The target was a bacterial DUF4252 domain-containing protein: MKLNALILTIAMLPAVAAGAQEGLSVNGLFNGPYRDNVHATETVISGSGLQEYNLSVYHSLTLSGMSDEVPVFEAAVLKDAAGALDKEVAFRNGRLYYGYYTLKPMSDGELNRYLFYLNQHAVGKDKLILIYIEGKAGRADVKKMLKK

The starting antibody Fv, numbered sequentially along each chain, was: VH: DVQLQESGPSLVKPSQTLSLTCSVTGDSVSSDDWSWIRKFPGNRLEYMGYVSSSGRKYYNPSLKSRISITRDTSKNQYYLDLNSVTTEDTATYYCANDDLDYWGQGTLVTVSA VL: DIVLTQSPATLSVTPGNSVSLSCRASQSVIDFLHWYQQKSHESPRLLIKFADDSASGIPSRFSGSGSGTDFTLSINSVETEDFGMYFCQQDTDMPFTFGGGTKLEIK

Predicted starting complex, target first:
Amino acid sequence: MKLNALILTIAMLPAVAAGAQEGLSVNGLFNGPYRDNVHATETVISGSGLQEYNLSVYHSLTLSGMSDEVPVFEAAVLKDAAGALDKEVAFRNGRLYYGYYTLKPMSDGELNRYLFYLNQHAVGKDKLILIYIEGKAGRADVKKMLKK
Amino acid sequence: DVQLQESGPSLVKPSQTLSLTCSVTGDSVSSDDWSWIRKFPGNRLEYMGYVSSSGRKYYNPSLKSRISITRDTSKNQYYLDLNSVTTEDTATYYCANDDLDYWGQGTLVTVSA
Amino acid sequence: DIVLTQSPATLSVTPGNSVSLSCRASQSVIDFLHWYQQKSHESPRLLIKFADDSASGIPSRFSGSGSGTDFTLSINSVETEDFGMYFCQQDTDMPFTFGGGTKLEIK
């Protein structure tokens, strides 16, 4: 790979998204072992692609199957959700099924941070979904986007 | 656009196995999750189960071990097998995607001697 | 099993008037409640997903509201093409279940 192409690729792909979940337990999930997994789907959007939604970061991770990973995801989500400013939560069959959280802002305080979690294994389906969202958009607008 | 179409017998005898095929166009059977639903006389709908993109299967407990949902990715089809049918299994059977926003036209299956 | 109870069972309305259809869940489904229309000899058509989000291509006269156990489908200015059956459906716990339906008919 030529140096100019490598520099451009680095500048466009991971620098903003990779640091977005710093200080959160879920950071290790988004930036960990699942990126090369054939059963995992990752979507990362940042910068100008989100400007019309009043958002700065959208980072989604979906695991198909892989039910053995549920405890690790649940523990990380519940740890990060401690002290959340707002939450909507449901448990099913002894597991966290659904969680939508407004997290505490970062120390600079300007951007809202949201965490969405859906564990379909709790209801007999096959997806484990984790989404991190950051921006100026309000909680209701973000939930409306997630329902799409 | 995704399209689904059910095919199979319209008449099945009690104690036999009801077997239906759903043919999918506009999407790959291997890239999505696929469901079976039935509608009884009297407008009662029942979710029967699905097969996932990873090959996992989920069945309504009311059907227990009588139901099997399988797929054939080379034919882009998925299947319903319902064993040991009775007249109470008479219904219109639908195939649908997981989100239940694309449905087949439905096929009426009558179970009678 | 989560039981979804729809009321009324039949609703007679003159075109141009507005109606509300009720769906009540036996336990909380959060907002994992979806509405379908089924006309005679047709397959179900998704109208509203997640309680209040219109599906693609659905006329704006259809809207949904509610959360938890009480849900409403509203049809403003009913048109003749709207007559048929309406079902609610939950997918928050297995088995997924449908309501018994409301028949919307011309008065």

All structures and binding outcomes here were computed predictions, and none was measured.

The first design combined light-chain F50D and D93V. Phe50 had rested against target Lys147 and hydrogen-bonded to it through its own backbone, while Asp93 had touched target Arg92. Predicted binding was greatly reduced, so the starting antibody remained the running best. The variant could not be placed reliably on the target. Losing the aromatic surface beside Lys147 may have mattered, but either replacement could have been responsible.

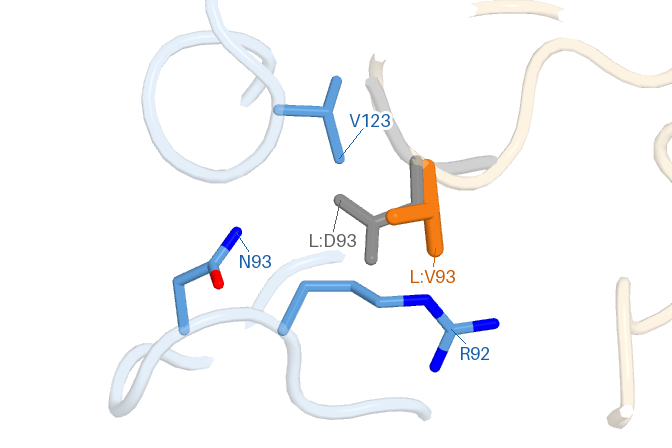
Light-chain D93V is overlaid on the earlier pose near target Arg92 and Val123, with the old side chain gray, the new one orange and target residues blue. Dashes in these pictures mark polar contacts in a single prediction; the text counts only contacts that most of the models share.

Light-chain D53F and T92S came next. Asp53 had lain against target Lys147, and Thr92 had met target Arg92 through packing and through side-chain and backbone hydrogen bonds. The calculation favored this design, which became the running best. Phe53 spread across target Lys144, Lys147 and Lys148, while Ser92 kept a hydrogen bond to Arg92. Lysine carries its charge on a long hydrocarbon stem, so a lysine cluster can plausibly accommodate an aromatic ring, although neither replacement was tested alone.

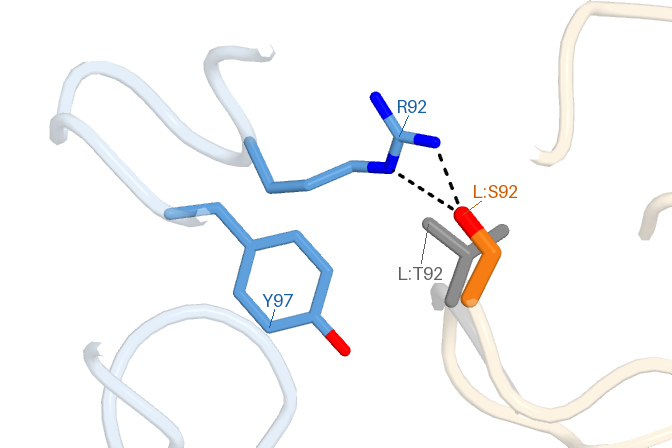
Light-chain T92S is shown with target Arg92 and Tyr97.

Heavy-chain D98R was then paired with light-chain D93L. Asp98 had formed a salt bridge with target Lys125, whereas Asp93 only grazed target Arg92 and Val123. The pair was predicted to be highly damaging and was dropped. Arg98 brought a positive charge against Lys125, suggesting repulsion. Leu93 remained peripheral, but its lost negative charge could also have contributed.

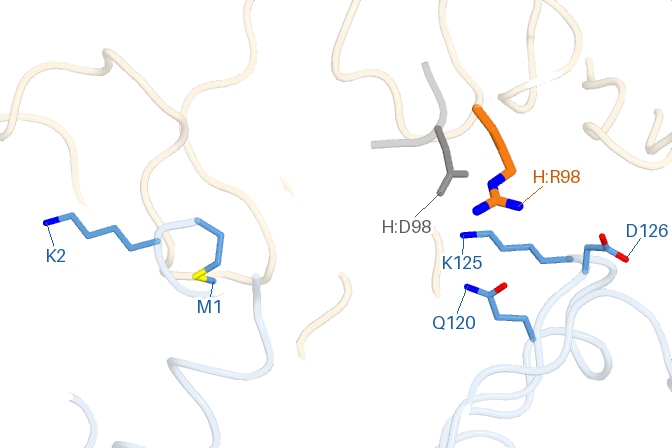
Heavy-chain D98R appears near target Met1, Lys2, Lys125 and Asp126.

Another design joined heavy-chain D98G, at the same salt bridge, with light-chain S28E, where the serine's backbone had hydrogen-bonded to target Arg92. Predicted binding was essentially unchanged, and the running best stood. Gly98 and Glu28 scarcely reached those partners, but light-chain Asp93 gained a salt bridge to Arg92. The bridge to target Lys125 thus seemed dispensable here, perhaps because the new one compensated.

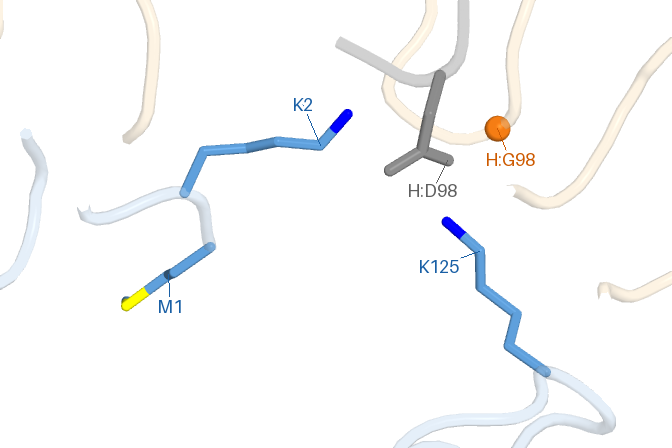
Heavy-chain D98G is drawn with target Met1, Lys2 and Lys125.

Heavy-chain S54K and light-chain S92N replaced serines that had hydrogen-bonded to target Asp126 and Arg92, respectively. This design was disfavored by the calculation and set aside. Lys54 instead reached target His39 and the backbone of Val38, while Asn92 engaged target Tyr97. Heavy-chain Ser52 also lost its bond to Asp126, and light-chain Ser28 its bond to Arg92. The new contacts apparently did not repay the disruption of the old network.

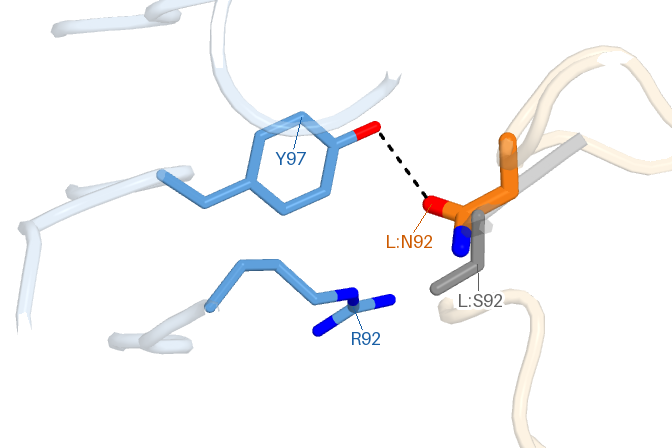
Light-chain S92N is shown beside target Arg92 and Tyr97.

The next replacements were heavy-chain R56H and light-chain S28A. Arg56 had leaned on target Asp126, and Ser28 had offered its backbone to target Arg92. Predicted binding was improved, and both entered the running best. His56 stayed against Asp126 and added a hydrogen bond to the backbone of target Gly124, a bond that heavy-chain Tyr50 gave up. Ala28 preserved the backbone interaction, which needed no hydroxyl. The compact histidine may have fitted this target loop better, though the credit could not be divided.

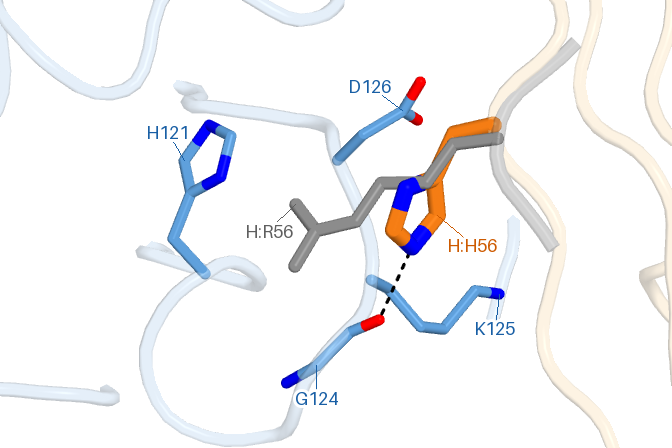
Heavy-chain R56H appears with target Gly124, Lys125 and Asp126.

Light-chain D52L and F53V altered neighbors in CDR-L2. Asp52 had made a salt bridge with target Lys147, and Phe53 had covered target Lys144, Lys147 and Lys148. The calculation strongly disfavored the pair, and neither was kept. No dependable binding pose emerged. Removing a complementary charge and a broad ring together probably left too little to hold the lysine cluster.

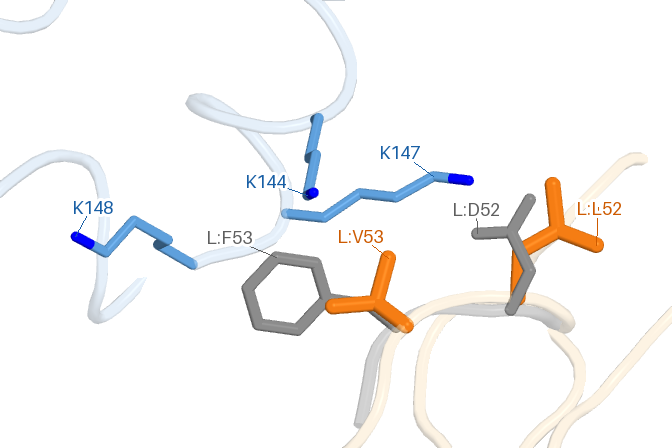
Light-chain D52L and F53V are overlaid on the earlier pose beside target Lys144, Lys147 and Lys148.

Light-chain D31N was tried alone. Asp31, in CDR-L1, had formed salt bridges with target Lys143 and Lys147 while sitting near the like-charged target Glu88. Predicted binding was sharply reduced, so the aspartate stayed. Asn31 made only faint contact with the lysines. Because asparagine is similar in size but neutral, the result suggested that attraction to these helix lysines outweighed any repulsion from Glu88.

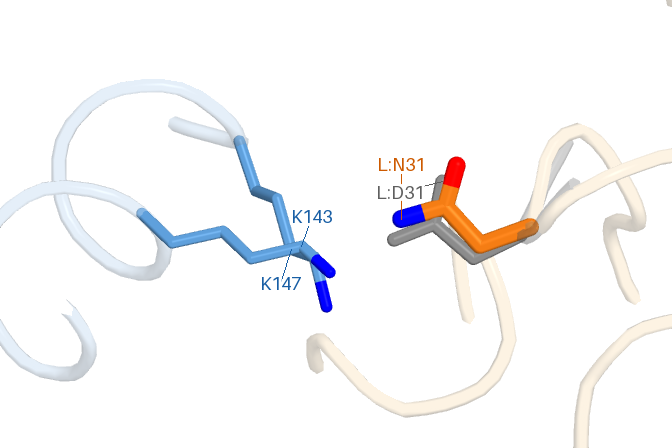
Light-chain D31N is drawn with target Lys143 and Lys147.

Light-chain F32R and S92D followed. Phe32 had nestled among target Met1, Tyr97, Tyr98 and Leu118, and Ser92 had hydrogen-bonded to target Arg92 and, through its backbone, Tyr97. The design was predicted to be severely damaging and was discarded. Its pose was too uncertain to reveal contacts. Placing a charged arginine in a largely hydrophobic patch was a likely cost, although Asp92 may have added to it.

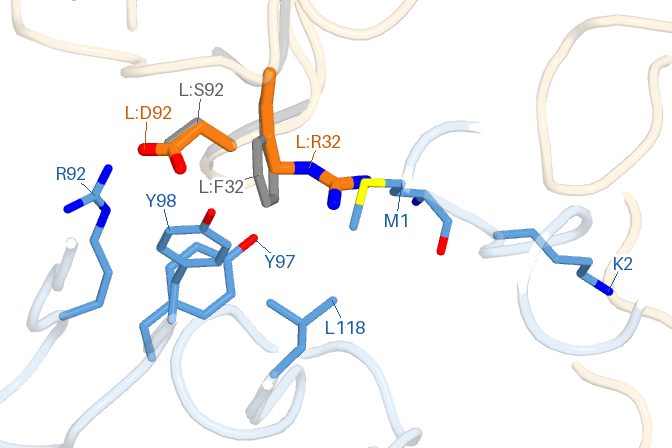
Light-chain F32R and S92D are overlaid on the earlier pose near target Arg92, Tyr97, Tyr98 and Leu118.

Heavy-chain D33G removed a CDR-H1 side chain that had bridged to target Lys127 while lying close to target Asp126. The replacement was predicted to be tolerated, with no clear gain, and was not carried forward. Gly33 had no persistent contact with the target. Losing an attraction and a repulsion together may have roughly balanced out.

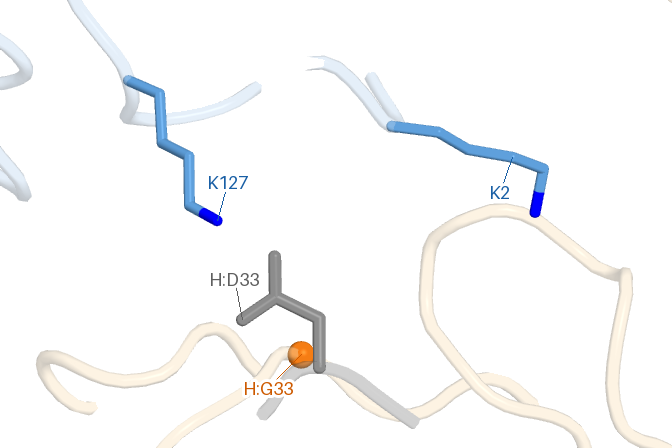
Heavy-chain D33G is shown with target Lys2 and Lys127.

In CDR-L3, light-chain D91N and D93L neutralized two aspartates. Asp91 had merely brushed target Met1 and Tyr97, and Asp93 had been similarly marginal at target Arg92 and Val123. Predicted binding was greatly reduced, leaving the running best in place. Asn91 still grazed Tyr97, and Leu93 settled against Val123. These contacts did not explain the drop, but the lost charges might have supplied longer-range attraction to this basic surface.

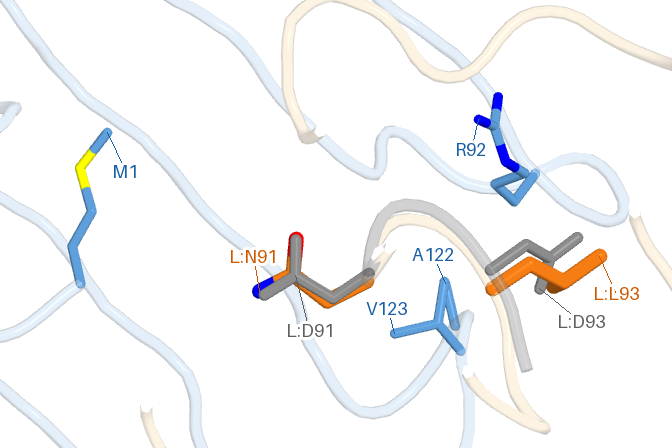
Light-chain D91N and D93L appear near target Met1, Arg92 and Val123.

Light-chain F96I exchanged a CDR-L3 ring that had pressed against target Lys125 for a smaller, branched side chain. It was predicted to be advantageous and joined the running best. Ile96 made no lasting target contact, but light-chain Lys49 now touched target Lys148, and light-chain Phe50 traded target Met1 for Lys2. The benefit was probably indirect, perhaps because less bulk let the interface settle differently.

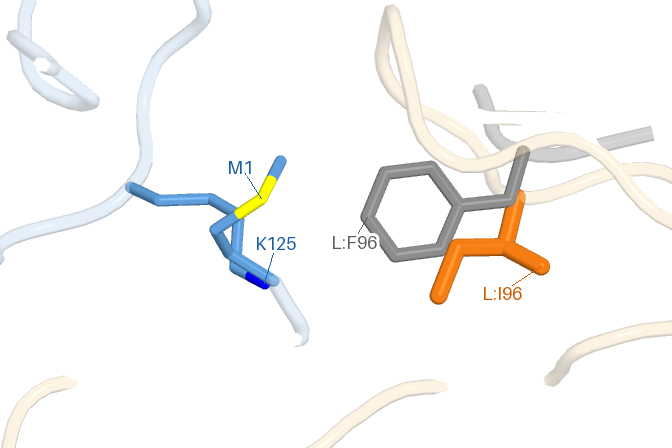
Light-chain F96I is drawn with target Met1 and Lys125.

Heavy-chain S52Y was combined with light-chain I30P. Ser52 had hydrogen-bonded to target Asp126, and Ile30 had fitted against target Ala90, Tyr97 and Tyr98. Strongly disfavored by the calculation, the design was dropped. Tyr52 touched Asp126 without the hydrogen bond, and Pro30 left the tyrosines, only skimming target Ala90 and Arg92. Either loss could have hurt, and proline may also have constrained CDR-L1.

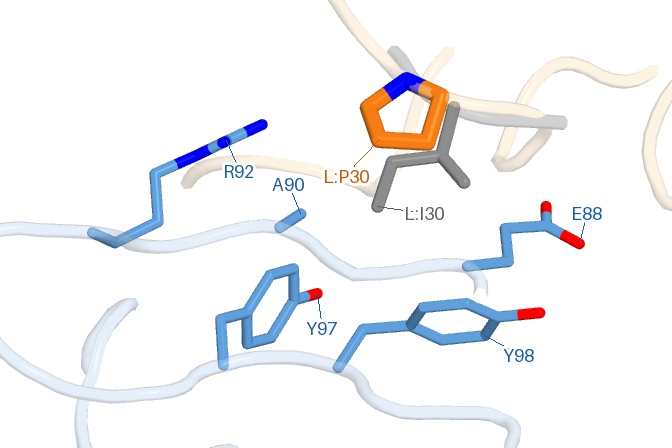
Light-chain I30P is shown among target Ala90, Arg92, Tyr97 and Tyr98.

Light-chain A28Y and F32L both lay in CDR-L1. Ala28 had bonded to target Arg92 through its backbone, and Phe32 had contacted target Tyr97, Tyr98 and Leu118. Predicted binding was about the same, so neither was adopted. Tyr28 kept the backbone bond, while Leu32 retained only Tyr98. A smaller hydrophobic residue apparently sufficed at position 32, at least alongside Tyr28.

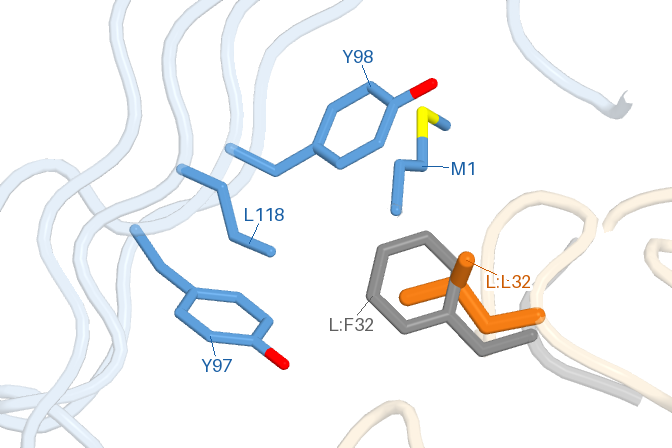
Light-chain F32L appears with target Tyr97, Tyr98 and Leu118.

The best design overall carried heavy-chain R56H and light-chain S28A, D53F, T92S and F96I. Its predicted binding was greatly improved over the start, and its interface was modelled with confidence. Its sequence was: VH: DVQLQESGPSLVKPSQTLSLTCSVTGDSVSSDDWSWIRKFPGNRLEYMGYVSSSGHKYYNPSLKSRISITRDTSKNQYYLDLNSVTTEDTATYYCANDDLDYWGQGTLVTVSA VL: DIVLTQSPATLSVTPGNSVSLSCRASQAVIDFLHWYQQKSHESPRLLIKFADFSASGIPSRFSGSGSGTDFTLSINSVETEDFGMYFCQQDSDMPITFGGGTKLEIK

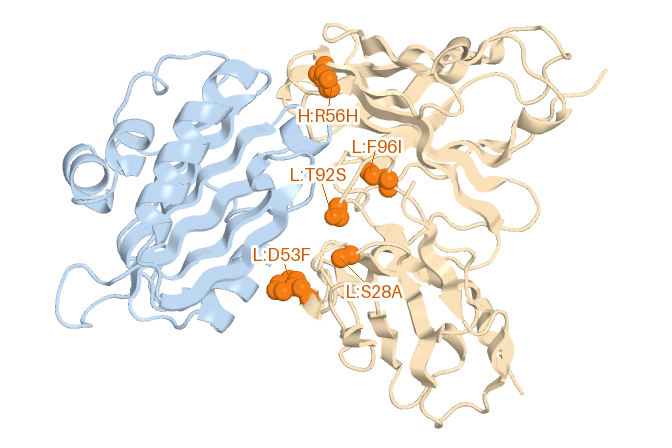
The whole complex is shown with the target pale blue, the antibody pale orange and the side chains that differ from the start as orange spheres.

Taken together, the predictions favored a binder that met this target's lysines with both negative charge and nonpolar surface. The clearest need was an acidic side chain at light-chain position 31, facing target Lys143 and Lys147. Paired replacements also supported light-chain Asp52 and aromatic rings at light-chain 50 and 53 around Lys147. Against the target strand bearing Tyr97 and Tyr98, the calculation preferred hydrophobic light-chain residues: isoleucine at 30 and phenylalanine or leucine at 32.

At the target loop from Gly124 to Asp126, the favored design offered compact hydrogen-bonding residues, namely heavy-chain Ser52, Ser54 and His56. Light-chain Ser92 served the same role at target Arg92, and isoleucine was preferred to phenylalanine at light-chain 96. Light-chain 28 accepted varied side chains, and heavy-chain 33 and 98 tolerated glycine.

The predictions argued against neutralizing light-chain Asp31. Less certainly, because the replacements came in pairs, they disfavored arginine at heavy-chain 98 or light-chain 32, proline at light-chain 30, large residues at heavy-chain 52 or 54, and removal of the acids at light-chain 91 and 93.